# Fitting a minibinder to a STAS/SEC14 domain

A lone phenylalanine is the only aromatic residue in this largely helical site on a STAS/SEC14 domain-containing protein from Gammaproteobacteria. The binder was a 78-residue minibinder that met it with helices 1 and 3. Every structure and verdict here came from prediction, with no affinity measured.

Target sequence: MLRIAPFKSDAEHVVPLEVDGEIGAQDFSNIVSTIEKRLEQHDTLRLYVEIKSLGGMSASTVFSELKDSIKHWDRFDKLAVVTDVEGVRTATTVIDKLAPKLECKTYRFDERESARQWVTA

Starting binder: HFSEEDKKLYLKFFDIAVELVEASKKGESKPAKIVEEALDDREDLKKKYGDGGDPEVYKSFEKILDYIQEMYEKVKNQ

The predicted pose of the binder on its target:
């Protein structure tokens, strides 16, 4: 499951996402709709993603589908990934190398507050 | 503009890059076969896009393939 998660701050330019198990095509479509709406209100956006489980999906597949689904990925400047899943951290490293305009950081779940502060700053 | 075929190929390269980063972290050697497969695909891409294909698609492939080559050299030399 991929859904919009609650975010505590007034940071409307941050899109907070939660991944907990396998992601369906409808989940991607819903997220794309939310992103397109927020891009009407903000020149750039940021992503805050908590990943609890991928439900057997590879991190590569998830990031490839997000890259394809988000037509305006050049309008994102920060990605914070909160996870204890090892494959996701490595995939984030690859993305950071391939997308120089997008600054990417990976945090453990016990570091969530640091992730929230960084992505909002 | 990425075709469905190009998306599948890009995912293959992404997976290879992830495996090389993992091998680098573990101090492991990675088989040359993974890089050879990527290099074979590079030659096919040069033919496909060298005749006036989409330059943005070609740049995306070149960037990830250059990273794969860089990481392969790093893994070999550790």
């Amino acid at each position: 499951m991929l859904r919009i998660a609650p975010f505590k701050s007034d940071a409307e330019h941050v899109v907070p996402l939660e991944v907990d198990g396998e992601i369906g095509a409808q989940d991607f479509s819903n997220i794309v709709s939310t992103i397109e709406k927020r891009l009407e209100q903000h020149d750039t956006l940021r992503l805050y993603v908590e990943i609890k489980s991928l439900g057997g999906m590879s991190a590569s597949t998830v990031f490839s589908e997000l890259k394809d689904s988000i037509k305006h990925w050049d309008r994102f400047d920060k990605l914070a990934v909160v996870t204890d899943v090892e494959g996701v951290r490595t995939a984030t490293t690859v993305i950071d190398k391939l997308a120089p305009k997008l600054e990417c950081k990976t945090y453990r779940f016990d570091e969530r507050e640091s992730a929230r502060q960084w992505v909002t700053a | 503009h990425f075709s469905e075929e190009d998306k599948k190929l890009y995912l293959k390269f992404f997976d290879i890059a992830v495996e090389l980063v993992e091998a680098s972290k573990k101090g492991e050697s990675k088989p040359a076969k993974i890089v050879e497969e990527a290099l074979d695909d590079r030659e096919d891409l040069k033919k496909k896009y060298g005749d006036g294909g989409d330059p943005e698609v070609y740049k995306s492939f070149e960037k990830i393939l250059d990273y794969i080559q860089e990481m392969y050299e790093k893994v070999k030399n550790q």

Mutations were always in the binder, and each variant was compared with the baseline, the best design up to that point.

## The middle of helix 1

The first variant changed leucine 11 to tyrosine, phenylalanine 14 to tyrosine and alanine 17 to glycine. On the target, Leu11 had touched Ser60, Phe14 had touched Ser60, Ala91, Val94 and Ile95, and Ala17 had touched Val94. This form was predicted to grip far less tightly. It had no reliable pose, perhaps because a hydroxyl entered a greasy patch while glycine loosened the helix.

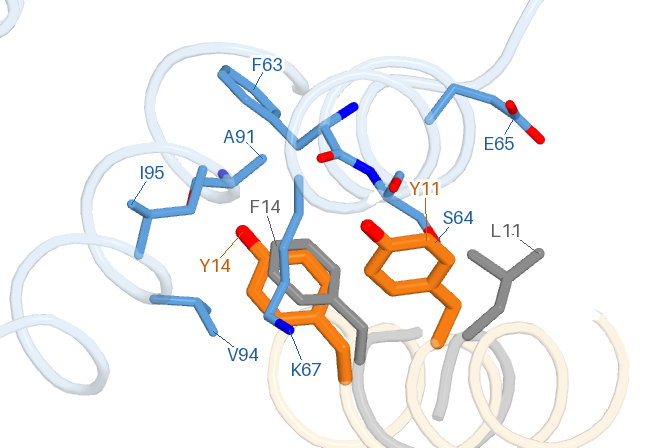
Phenylalanine 14 and leucine 11 to tyrosine, overlaid on the earlier pose near target Phe63, Ser64 and Val94, with old side chains gray, new ones orange and target residues blue. The close-ups each come from a single predicted structure, whose polar contacts are dashed; the text goes by what most predictions agree on, which may be fewer bonds.

Next came phenylalanine 14 to lysine, valine 18 to alanine, valine 21 to aspartate and isoleucine 64 to methionine. Beside Phe14's patch, both valines had rested on target Thr90, Val18 also on Ala91, and Ile64 on Leu98. The computed call was far worse. No convincing complex formed, plausibly because charges are costly to bury in a nonpolar face.

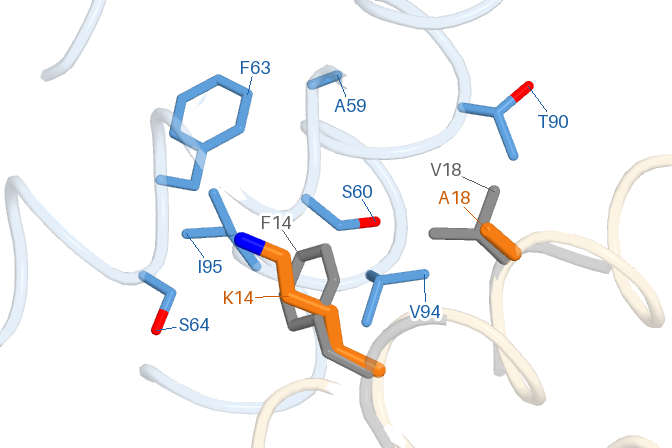
Phenylalanine 14 to lysine and valine 18 to alanine, overlaid on the earlier pose near target Phe63, Thr90 and Val94.

Serine 24 to lysine and glutamate 62 to lysine altered positions in helices 1 and 3 that lacked steady target contact. Against the baseline, predicted binding was a tie. Neither lysine engaged the target, and neither was kept.

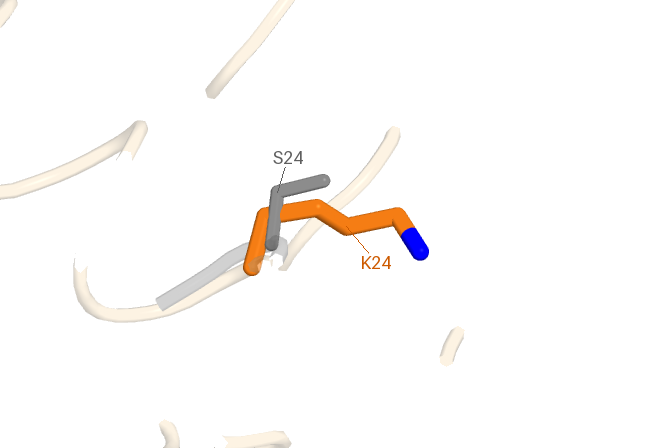
Serine 24 to lysine, with no target residue close enough to draw.

Phenylalanine 14 to tryptophan enlarged the ring on the hydrophobic patch, while glutamate 22 to glutamine neutralized a residue that hydrogen-bonded to target Thr90 near Glu86. Predicted binding fell sharply. The pose became uncertain, so any relief of repulsion from Glu86 may have been outweighed by an oversized indole.

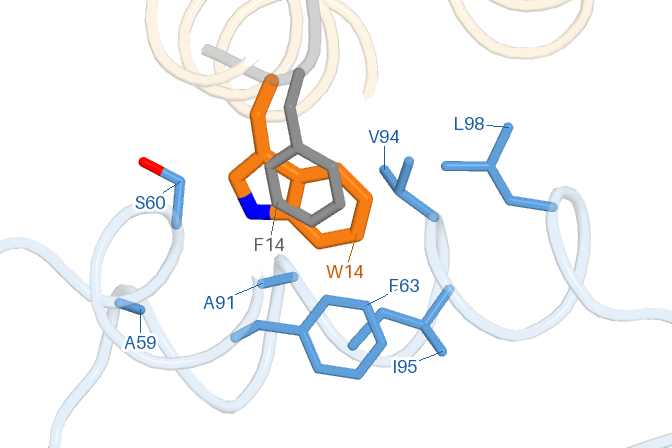
Phenylalanine 14 to tryptophan among target Phe63, Val94, Ile95 and Leu98.

## The scaffold and the central contacts

Serine 29 to threonine in a loop, aspartate 41 to glutamate in helix 2 and valine 57 to isoleucine in helix 3 replaced residues with no lasting target contact. Together they were predicted to stabilize the complex, and all were carried forward. The new residues made no steady contact either, leaving the gain unexplained.

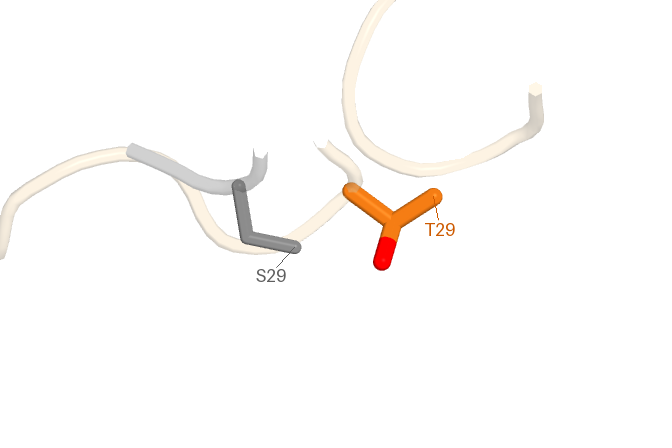
Serine 29 to threonine, with no target residue nearby.

The next variant combined leucine 11 to alanine, threonine 29 to glycine, arginine 42 to lysine and isoleucine 64 to valine. Only Leu11 and Ile64 had touched the target, at Ser60 and Leu98 respectively. The set strengthened modelled binding and became the baseline.

Ala11 and Val64 kept those contacts. Binder Phe2 gained packing and a backbone hydrogen bond with target Asp68, and Lys7 a backbone hydrogen bond with target Ser64. Binder Lys25 lost its hydrogen bond to target Thr90, and Lys63 its hold on Leu98. Smaller side chains may have let the N-terminal end settle closer.

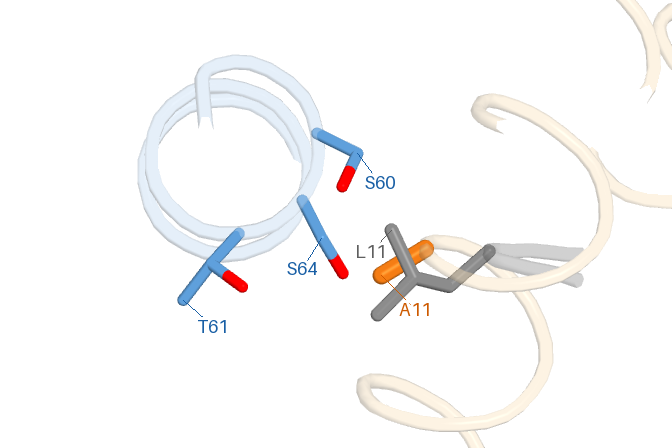
Leucine 11 to alanine beside target Ser60, Thr61 and Ser64.

Phenylalanine 2 to tyrosine came with phenylalanine 14 to glutamate. Phe2 had lain against target Asp68, and Phe14's patch now included target Phe63 and Leu98. The expected grip was much looser. No dependable pose emerged, most likely because a carboxylate suits that oily surface poorly.

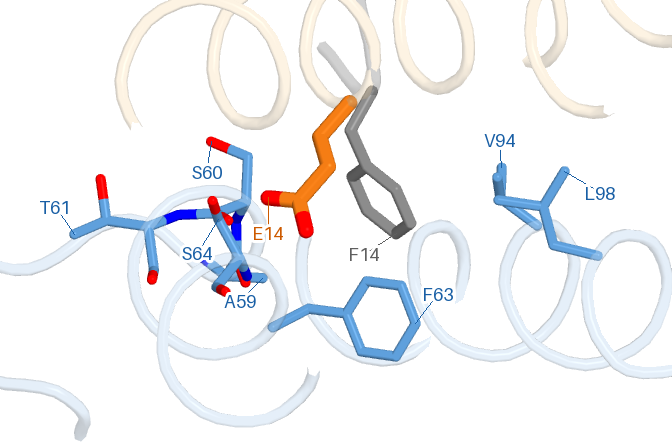
Phenylalanine 14 to glutamate, overlaid on the earlier pose near target Phe63, Val94 and Leu98.

Proline 31 to aspartate, in a loop, and lysine 42 back to arginine involved no contact residues. The prediction called this better, and both mutations were kept. Neither new residue engaged the target, and binder Tyr10 stopped packing against target Lys67, so the contacts offered no clear reason.

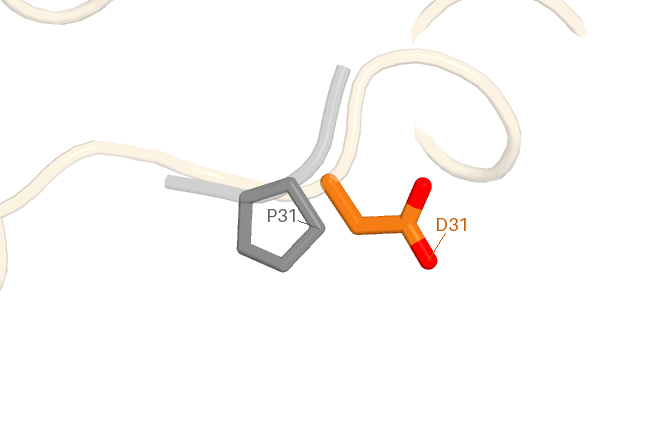
Proline 31 to aspartate, with no target residue in drawing range.

## Position 11 and the neighboring helical face

Alanine 11 to leucine, at the contact with target Ser60, was paired with serine 24 to lysine, off the interface. In predicted binding, the baseline held a large advantage. The variant could not be placed reliably. Lys24 had appeared harmless earlier, which cast suspicion on leucine.

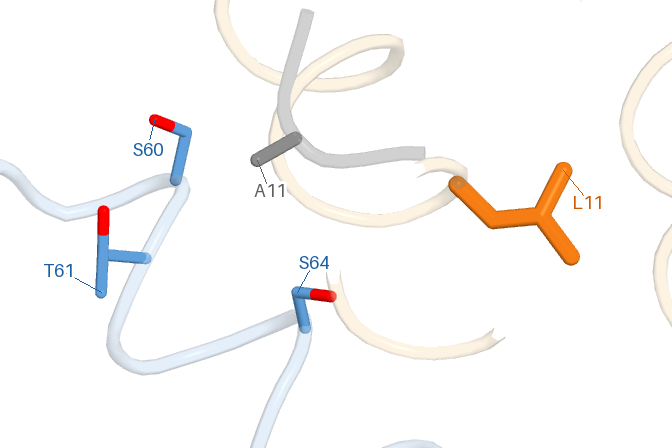
Alanine 11 to leucine, overlaid on the earlier pose near target Ser60, Thr61 and Ser64.

Alanine 11 to leucine, again facing target Ser60, then came with aspartate 66 to asparagine, a noncontacting position in helix 3. Computed binding dropped steeply. Leu11 reached target Ser60 and Ser64, and Lys25 regained its bond to Thr90, but binder His1 and Phe2 let go of target Asp68. The extra bulk may have lifted the N-terminus away.

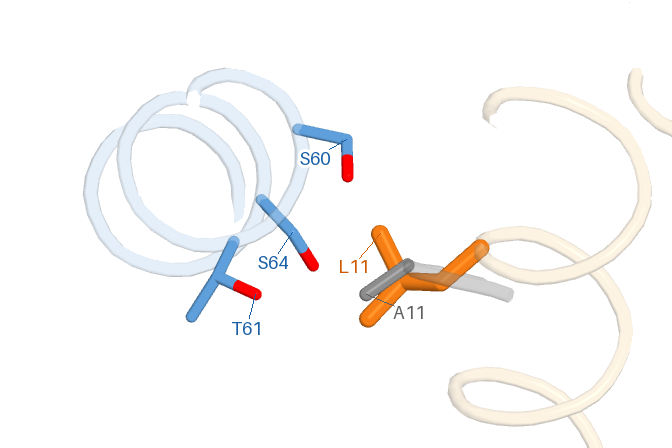
Alanine 11 to leucine beside target Ser60, Thr61 and Ser64.

Another variant changed valine 18 to isoleucine, valine 21 to glutamine, serine 60 to tryptophan and tyrosine 67 to aspartate. The valines had covered target Thr90, binder Ser60 had hydrogen-bonded to target Lys67, and binder Tyr67 had lain across target Val94, Lys97 and Leu98. The modelled complex was strongly destabilized. No trustworthy pose remained, and losing the tyrosine's aromatic cover was one of several possible causes.

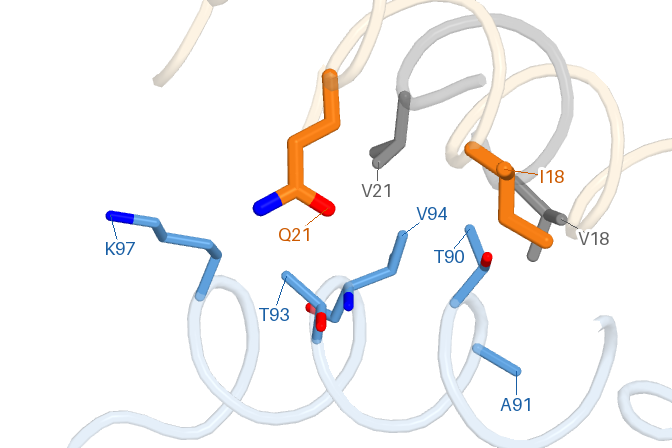
Valine 18 to isoleucine and valine 21 to glutamine near target Thr90, Ala91 and Val94.

Alanine 11 to leucine, opposite target Ser60, was also combined with glycine 29 to threonine in the noncontacting loop. This weakened predicted binding. Leu11 again added target Ser64 while His1 and Phe2 lost Asp68, supporting the idea that leucine shifted the binder.

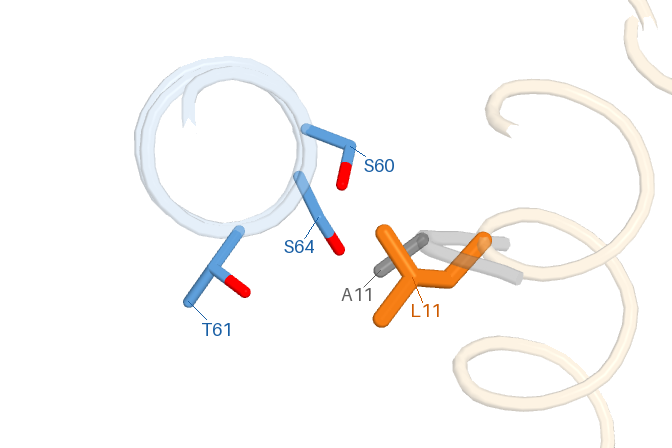
Alanine 11 to leucine with target Ser60, Thr61 and Ser64.

Tyrosine 10 to asparagine and phenylalanine 14 to tryptophan replaced two rings that shared target Phe63, with Tyr10 also touching Ser64. This form was predicted to hold the target far less tightly. Like the earlier Trp14 variant, it lacked a credible pose, suggesting a size limit, although tryptophan was never tested alone.

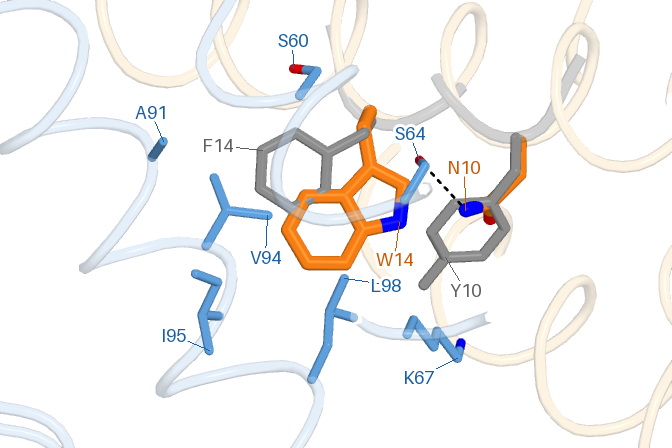
Phenylalanine 14 to tryptophan and tyrosine 10 to asparagine near target Ser64, Lys67, Val94 and Ile95.

## The N-terminus and the polar rim

Histidine 1 to asparagine, aspartate 15 to glutamate, isoleucine 57 to lysine and valine 64 to isoleucine came together. His1 and Asp15 had hydrogen-bonded to target Asp68 and Ser60 respectively, Val64 had touched Leu98, and Ile57 had no steady partner. The computed verdict was far worse. With no settled pose the cause was unclear, though hydrogen bonds are sensitive to side-chain length.

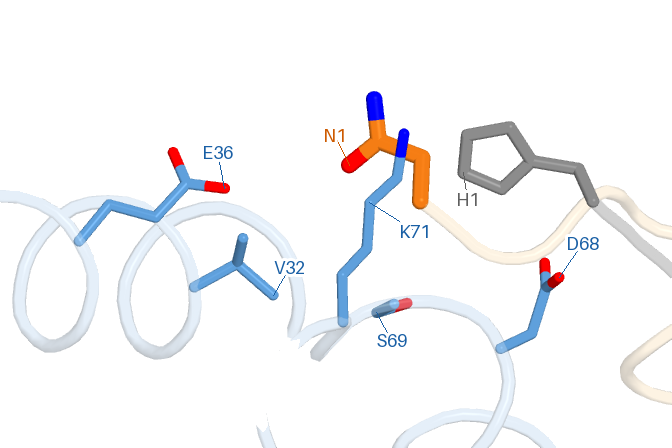
Histidine 1 to asparagine, overlaid on the earlier pose near target Asp68, Ser69 and Lys71.

Next were phenylalanine 2 to methionine, alanine 11 to leucine, glutamate 41 to lysine and serine 60 to lysine. Phe2 had touched target Asp68, Ala11 target Ser60, and binder Ser60 target Lys67, while Glu41 had no steady contact. Predicted binding roughly tied with the baseline, which stayed in place.

Leu11 touched target Ser64, positions 1 and 2 lost Asp68, and Lys60 sat near the like-charged target Lys67. However, binder Lys25 and Lys63 regained hydrogen bonds to target Thr90 and the Leu98 backbone. These may have compensated, so leucine's cost seemed to depend on context.

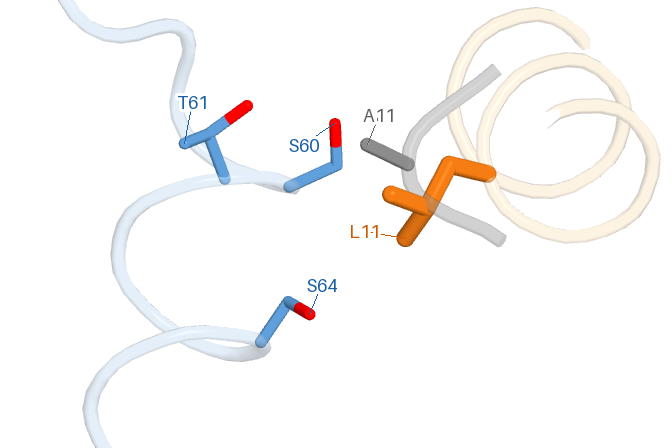
Alanine 11 to leucine near target Ser60, Thr61 and Ser64.

Alanine 11 to histidine, aspartate 15 to tyrosine, valine 21 to tryptophan and serine 60 to tyrosine all introduced rings. The first two positions had contacted target Ser60, and the others target Thr90 and Lys67 respectively. Expected binding decreased greatly. No clear binding mode appeared, probably because of crowding.

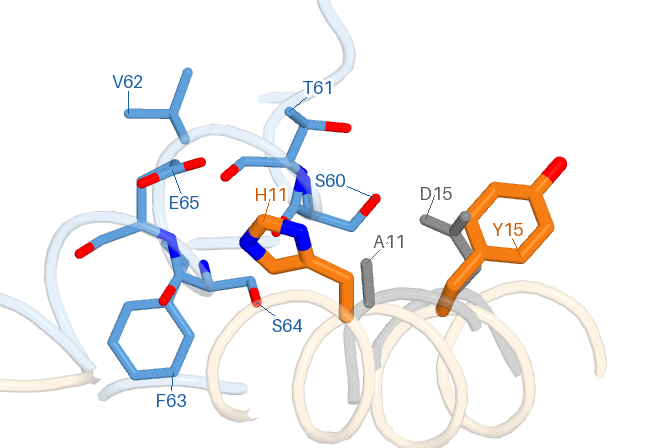
Alanine 11 to histidine and aspartate 15 to tyrosine, overlaid on the earlier pose near target Ser60, Thr61 and Ser64.

Phenylalanine 2 to tyrosine, tyrosine 10 to arginine, glutamate 22 to threonine and lysine 25 to arginine followed. On the target, Phe2 had met Asp68, Tyr10 had met Phe63 and Ser64, and Glu22 had bonded to Thr90, which Lys25 only grazed. The set was predicted to destabilize the complex severely. Tyr2 made no steady contact, Arg10 approached the positive target Lys67, and Thr22 and Arg25 merely brushed the surface. Lost packing and repulsion probably both contributed.

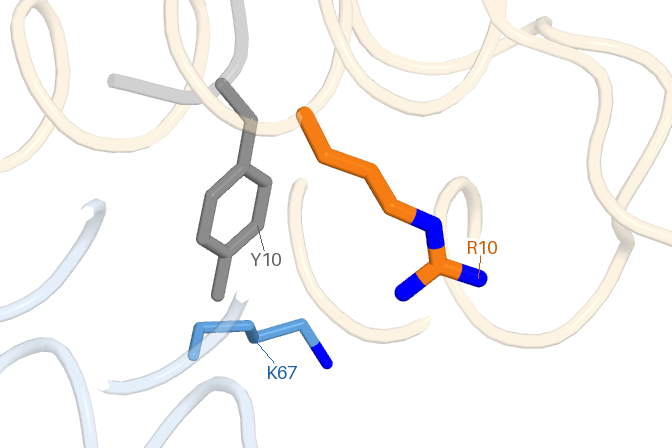
Tyrosine 10 to arginine near target Lys67, with the old binder overlaid on the new pose.

Histidine 1 to asparagine was joined by lysine 7 to valine, lysine 25 to glutamate and lysine 63 to isoleucine. His1 had bonded to target Asp68, Lys7 had formed salt bridges with Glu65 and Asp68, and the other lysines had skimmed Thr90 and Leu98. These mutations weakened modelled binding. Val7 still packed against the target's acidic residues and Ile63 settled on Leu98, but the salt bridges vanished, as did hydrogen bonds from positions 1 and 22. Nonpolar contact apparently could not replace them.

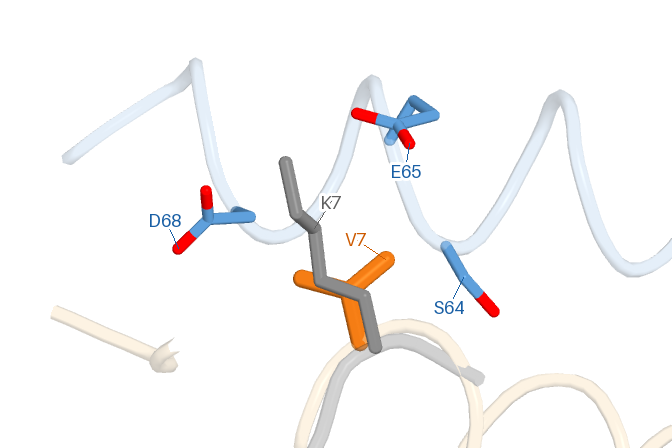
Lysine 7 to valine beside target Ser64, Glu65 and Asp68.

## The whole interface

The best design carried leucine 11 to alanine, serine 29 to glycine, proline 31 to aspartate, aspartate 41 to glutamate, valine 57 to isoleucine and isoleucine 64 to valine. Its interface was confidently modelled, and its predicted binding was far better than the starting binder's.

Final binder: HFSEEDKKLYAKFFDIAVELVEASKKGEGKDAKIVEEALDEREDLKKKYGDGGDPEIYKSFEKVLDYIQEMYEKVKNQ

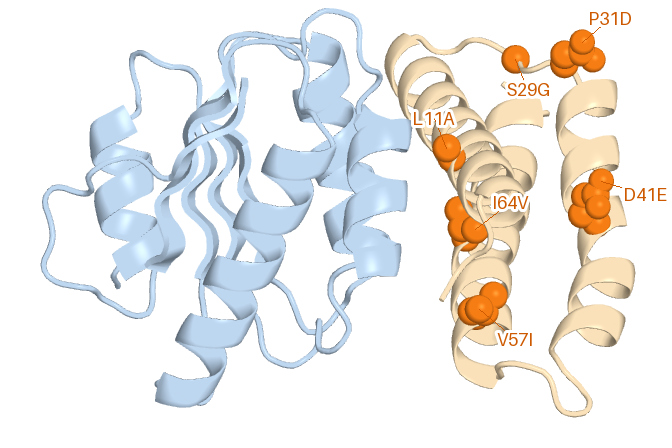
The final complex, with the target pale blue, the binder pale orange and side chains that differ from the start as orange spheres.

The predictions favored a hydrophobic center, with binder Phe14 against target Phe63, Ala91, Val94, Ile95 and Leu98, flanked by binder Tyr10 and Tyr67. Around it they favored compact nonpolar residues: alanine at 11 and 17, and valine at 18, 21 and 64. At the rim, they favored Lys7 pairing with target Glu65 and Asp68, His1 and Phe2 on target Asp68, and hydrogen bonds from binder Asp15, Glu22 and Ser60 to target Ser60, Thr90 and Lys67 respectively.

They disfavored every variant that replaced Phe14, put charge on the hydrophobic face or crowded it with rings, and most that enlarged position 11. Mutations away from the interface also improved predicted binding. Because mutations always came in groups, each single-position preference remains an inference.